A glutamate on the last helix of the target, an Immunity 53 family protein from Fibrella, sat at the centre of the site, flanked by tyrosine and leucine side chains. The binder was a nanobody. All structures and outcomes here were computed, with each effect judged by comparing predicted interfaces, and none was measured.

Target sequence: MNELQSTLQWISDWFKVNCDGDWEHENQIMIQTISNPGWLLTVDLSDTTLENIEREETFDNSETDWYFYTISEKKFTGSGDLSKLPSLLYAFQENALLSQE

Starting nanobody: QVQLQESGGGLVQAGGSLRLSCAASEHIDGVLLLGWFRQAPGKEREFVAAISLNIPSTYYADSVKGRFTISRDNAKRTQYLQMSSLKPEDTAVYYCAAIGPDISFTSPESVDYWGQGTQVTVSS

The predicted pose of the binder on its target:
Amino acid sequence: MNELQSTLQWISDWFKVNCDGDWEHENQIMIQTISNPGWLLTVDLSDTTLENIEREETFDNSETDWYFYTISEKKFTGSGDLSKLPSLLYAFQENALLSQE
Amino acid sequence: QVQLQESGGGLVQAGGSLRLSCAASEHIDGVLLLGWFRQAPGKEREFVAAISLNIPSTYYADSVKGRFTISRDNAKRTQYLQMSSLKPEDTAVYYCAAIGPDISFTSPESVDYWGQGTQVTVSS
Repeated sequence: MNELQSTLQWISDWFKVNCDGDWEHENQIMIQTISNPGWLLTVDLSDTTLENIEREETFDNSETDWYFYTISEKKFTGSGDLSKLPSLLYAFQENALLSQE
Repeated sequence: QVQLQESGGGLVQAGGSLRLSCAASEHIDGVLLLGWFRQAPGKEREFVAAISLNIPSTYYADSVKGRFTISRDNAKRTQYLQMSSLKPEDTAVYYCAAIGPDISFTSPESVDYWGQGTQVTVSS
């Protein structure tokens, strides 16, 4: 299984662990394109172990080599150029693993 | 079998600087970050710093933030810990670590591979 496949499996398992019959109806992982062009990834964190994380990171090398994300107000929100969807998924996973102390 | 080899430890005066290196013998599958833990005499291993293998993100323990910098050179499979403004409290054995995704990456239990350790001693 390559690294991206493993990260997608980890994210799926994370979502499943938070499912209780109600939570998954109010909380989503959303991936969409944006007009830059680029990707937007959002993850609802309410009532998860991650809900109190406050963090942001910016990587801005050029108009075609950039991403940034914020985690605040119980939500991960990240965007990046068209090559950065894997990077946003990795960023979410890493922050989730940082906060599980 | 994967081996992690640290170098660069030694004796340094308070306020000084030291650079640690850690080289991996081969590519490591299933590892999320490379990092450093340290262990002072009579204490548990504690997280120091980590660098992501997949994105340009770094993570630091609060006690070293602003003083230590972690980096890596992918071509050499080597990571570096630049330590500045060293204090006697930084005295410890420093362990290179390859960190998996199963538990919080600041826990020693998340480490899939350890180096043998290198002594850093900061004299007052």

Numbering is sequential along each chain, with no antibody scheme applied. That glutamate, Glu94, began with hydrogen bonds from the binder's Ser52 and Tyr59 in CDR2. The rest of this loop lay across the helix and neighbouring strands, while CDR3 reached the target's Leu97, Leu98 and Gln100.

The first substitution, P101S in CDR3, left predicted affinity about where it started. The proline had only grazed the target's Trp10, Gln93 and Leu97, and serine found no lasting partner. A backbone hydrogen bond between the binder's Phe105 and the target's Leu97 also disappeared, apparently at little cost. The starting design was kept.

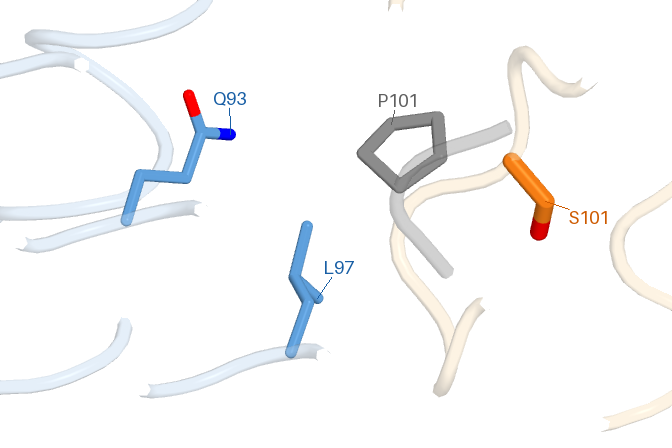
P101S is shown with the old side chain in gray, the new one in orange and the target's Gln93 and Leu97 in blue. Only one of the repeated predictions is pictured each time, with dashes for its possible hydrogen bonds; the text goes by what most predictions agree on, which may be fewer bonds.

Predicted affinity for the L32V variant went down. This CDR1 leucine had rested against the target's Glu94, whereas valine merely brushed Glu94 and Glu3. Being one carbon shorter, it probably lacked the reach.

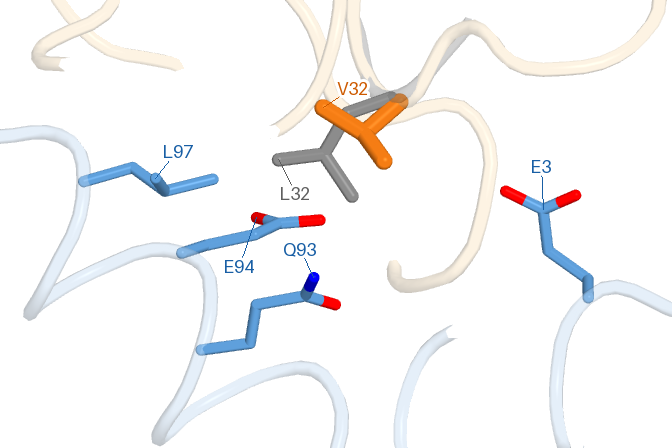
L32V is shown near the target's Glu3, Gln93, Glu94 and Leu97.

When introduced into CDR2, I55M severely impaired modelled binding. Isoleucine had nestled against the target's Ser87, Tyr90, Ala91 and Glu94, but with methionine the complex could not be placed reliably. A longer, more flexible chain may suit this patch of helix poorly.

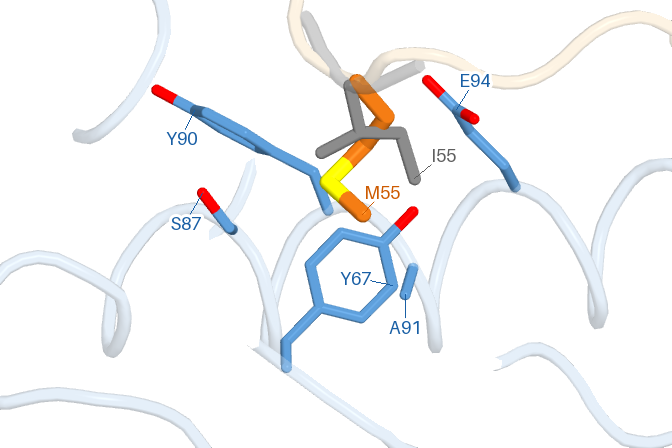
I55M is shown with the target's Tyr67, Ser87, Tyr90, Ala91 and Glu94.

As a result of S52K, in the same loop, expected affinity decreased. Serine's hydrogen bond to the target's Glu94 gave way to salt bridges with both Glu57 and Glu94. These look attractive, but the binder sat differently, suggesting that lysine was too large for the original arrangement.

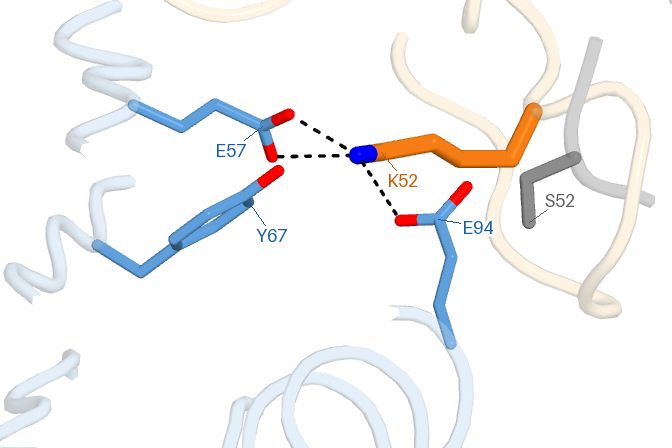
S52K is shown beside the target's Glu57, Tyr67 and Glu94.

The CDR2 substitution N54Q brought no real departure from the best design so far in predicted affinity. Glutamine leaned on the target's Tyr90 just as asparagine had, so the longer amide gained no partner, and the binder's Leu32 lost contact with Glu94. It was not retained.

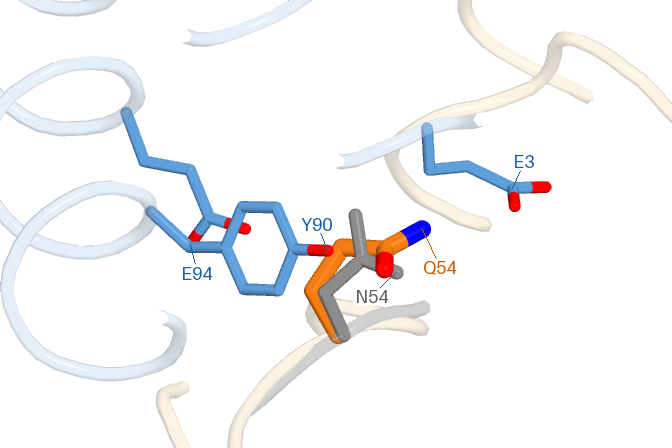
N54Q is shown with the target's Glu3, Tyr90 and Glu94.

Computed affinity for the S52R variant fell steeply. Where serine had hydrogen-bonded to the target's Glu94, arginine yielded no trustworthy binding arrangement. Together with the lysine result, this suggested that the position had little room for a long cation, despite the nearby acids.

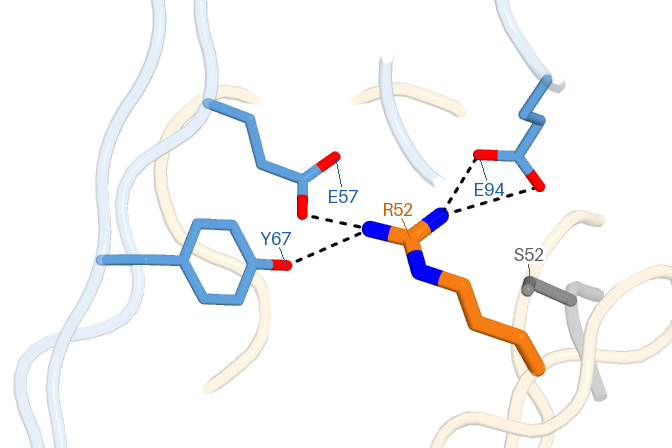
S52R is shown near the target's Glu57, Tyr67 and Glu94.

Placed in CDR2, Y59K greatly weakened predicted binding, leaving the binder's position uncertain. Tyrosine had lain against the target's Arg55 and Leu98 while hydrogen-bonding to Glu94. Lysine could in principle pair with the glutamate, but it lacks the flat ring and might be repelled by Arg55.

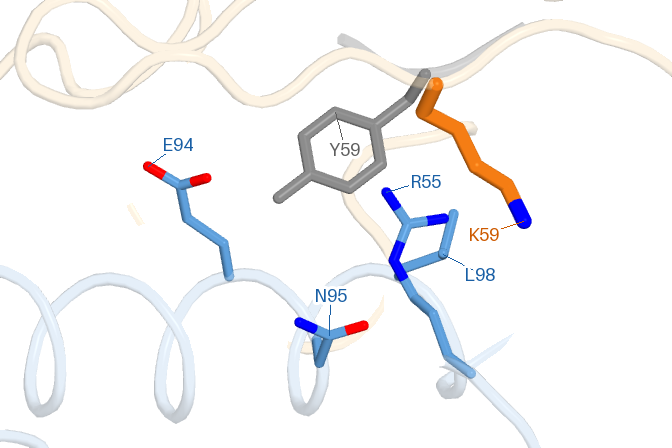
Y59K, laid onto the earlier design's pose, is shown with the target's Arg55, Glu94, Asn95 and Leu98.

With S57H, expected affinity dropped sharply. This CDR2 serine had formed a hydrogen bond with Glu57 on a target strand, and the histidine variant gave no dependable complex. The ring may have been too bulky for a spot that suited a small hydroxyl.

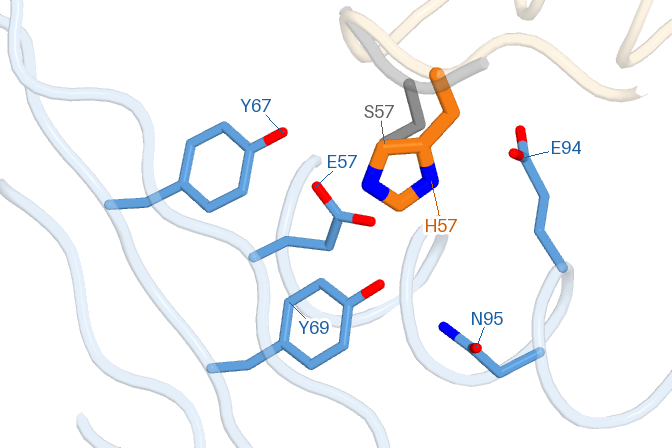
S57H is shown among the target's Glu57, Tyr67, Tyr69, Glu94 and Asn95.

F105D, in CDR3, improved on the starting design in predicted affinity and became the best design so far. Phenylalanine had touched the target's Leu97 and Leu98 and made a backbone hydrogen bond with Leu97, yet aspartate kept no stable contact. The binder shifted: its Leu33 settled against Glu94 and Leu98, its Leu32 moved from Glu94 to Gln93, and its Ser104 lost a hydrogen bond to the Leu97 backbone. The gain may have come from this reseating, since the aspartate's own contacts did not explain it.

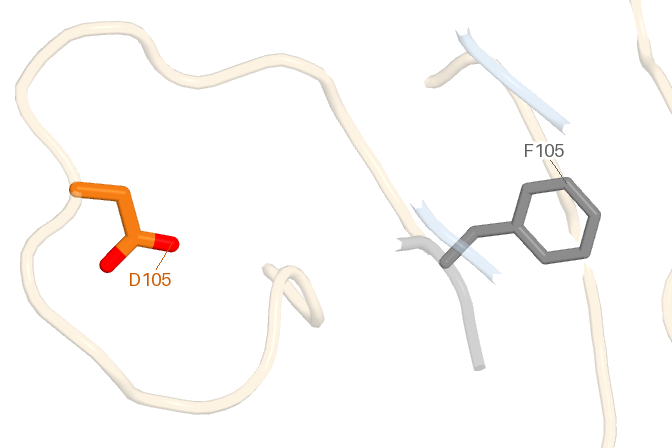
F105D is shown with the old binder laid onto the new pose.

On that background, modelled affinity for the G30A variant stayed about the same. The CDR1 glycine had scarcely reached the target's Glu3, and alanine had no persistent contact, as befits a peripheral position. The binder's framework Phe47 picked up the target's Glu101 without clear benefit, and glycine was kept.

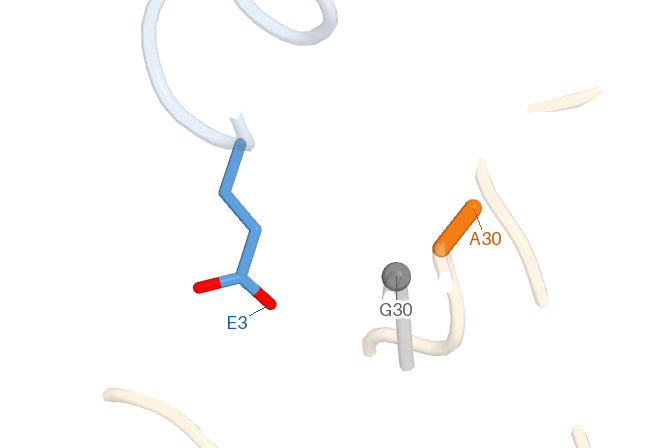
G30A is shown near the target's Glu3.

Introducing Y59R was predicted to harm binding badly. Tyrosine had been pressed against the target's Arg55, Glu94 and Leu98, still hydrogen-bonded to Glu94, while arginine left the placement unresolved. As with lysine, a flexible cation seemed a poor substitute for a ring offering both surface and a hydroxyl.

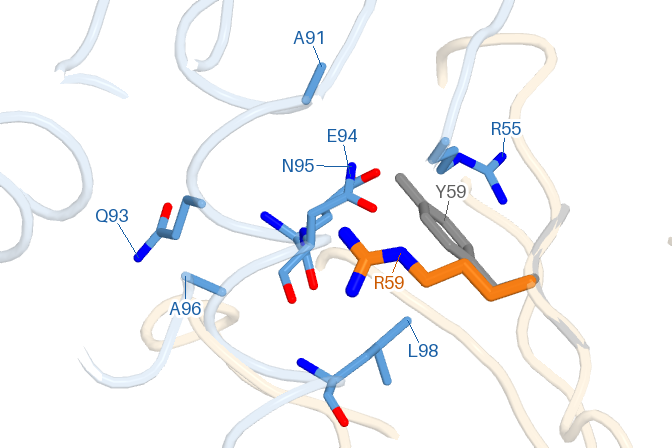
Y59R, laid onto the earlier design's pose, is shown with target residues including Arg55, Glu94 and Leu98.

As a result of N54R, computed affinity increased greatly. Asparagine had contacted only the target's Tyr90. Arginine kept that contact, lay along Glu3 and Glu94 with salt bridges to both, and hydrogen-bonded to Thr7 and Gln93, although the binder's Leu32 let go of Gln93. Its length and charged guanidinium group probably let it span two helices as neither amide had. N54R was carried forward alongside F105D.

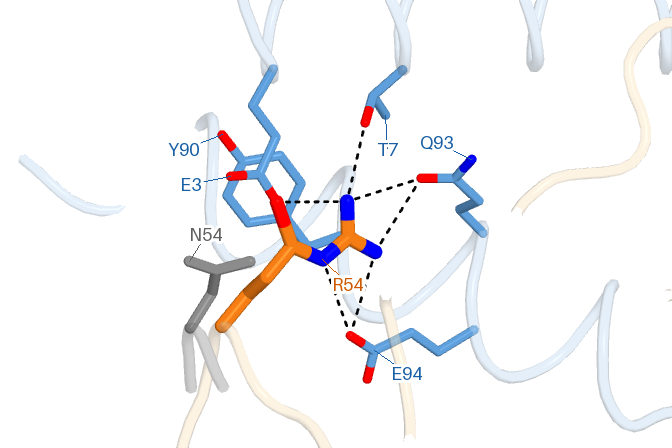
N54R is shown with the target's Glu3, Thr7, Tyr90, Gln93 and Glu94.

I55T marked a decline in predicted affinity from the best design so far. Threonine retained the target's Ser87 and Tyr90 but gave up isoleucine's contacts with Ala91 and Glu94. It is branched like isoleucine, though smaller and more polar, so with methionine it pointed to a need for both shape and nonpolar bulk.

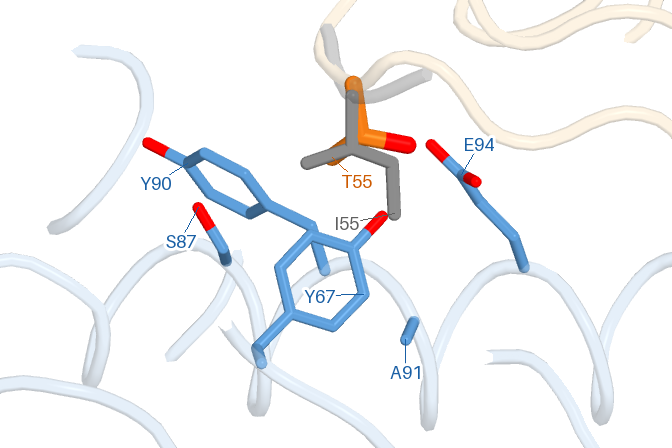
I55T is shown against the target's Tyr67, Ser87, Tyr90, Ala91 and Glu94.

Expected affinity for the R54L variant went down. Leucine still touched the target's Glu3 and Tyr90, but arginine's salt bridges and hydrogen bonds were gone. New contacts from the binder's Leu32 to Gln93 and its Pro101 to Trp10 did not compensate, implying that arginine's polar network mattered beyond simply filling space.

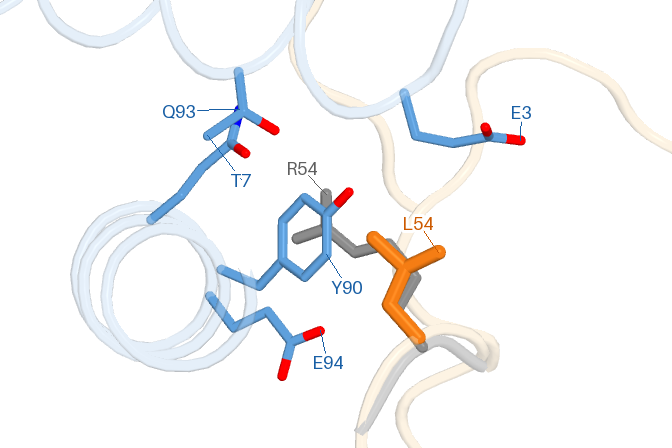
R54L is shown with the target's Glu3, Thr7, Tyr90, Gln93 and Glu94.

When introduced into CDR3, D102R improved modelled binding and was carried forward. Aspartate had only skimmed the target's Trp10 and Leu97, whereas the new residue made a backbone hydrogen bond to Trp10. No salt bridge appeared, so better loop placement or a more favorable charge near this acidic target were only possible explanations.

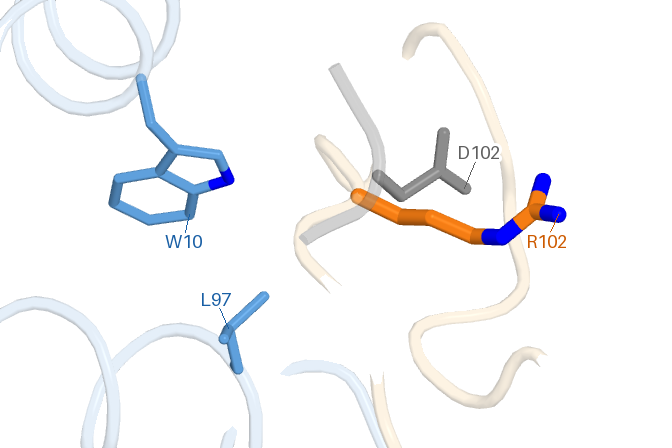
D102R is shown beside the target's Trp10 and Leu97.

With L33P in CDR1, predicted affinity decreased dramatically. Leucine had covered the target's Glu94 and Leu98, and proline held neither. The binder shifted, separating its Phe37 from the target's Glu101, its Phe47 from Leu98 and its Ile103 from Trp14. Proline restricts the backbone and lacks an amide hydrogen, which may have spread the disruption beyond one side chain.

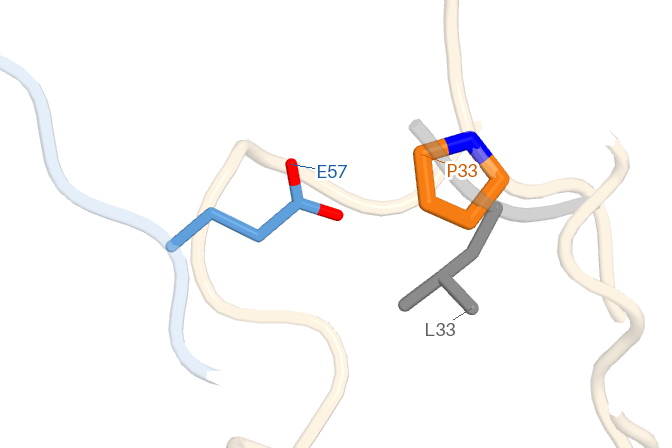
L33P is shown near the target's Glu57, with the old binder laid onto the new pose.

The best design overall combined N54R, D102R and F105D. Its predicted binding was far better than that of the start, and its interface was modelled with confidence.

Final nanobody: QVQLQESGGGLVQAGGSLRLSCAASEHIDGVLLLGWFRQAPGKEREFVAAISLRIPSTYYADSVKGRFTISRDNAKRTQYLQMSSLKPEDTAVYYCAAIGPRISDTSPESVDYWGQGTQVTVSS

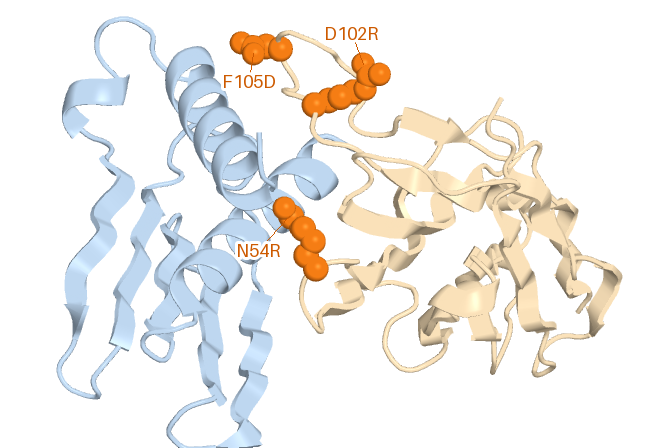
The final complex is shown with the target in pale blue, the binder in pale orange and the side chains that differ from the start as orange spheres.

The predictions favored a binder that surrounded the target's Glu94 with side chains suited to the space available. In CDR2, that meant arginine at 54 to reach the target's Glu3 and Glu94, isoleucine at 55 against the helix, small hydroxyls at 52 and 57, and tyrosine at 59 between the target's Arg55 and Leu98. In CDR1, they favored leucine at 33 and, at least in the starting arrangement, at 32. In CDR3, they preferred arginine at 102, next to the Ile103 that lay on the target's Trp10, Asp13 and Trp14, and aspartate over phenylalanine at 105. They argued against long cations at 52 or 59, histidine at 57, methionine or threonine at 55, and proline at 33. Although the target was acidic, added positive charge was predicted to help only at positions that appeared to have room for it.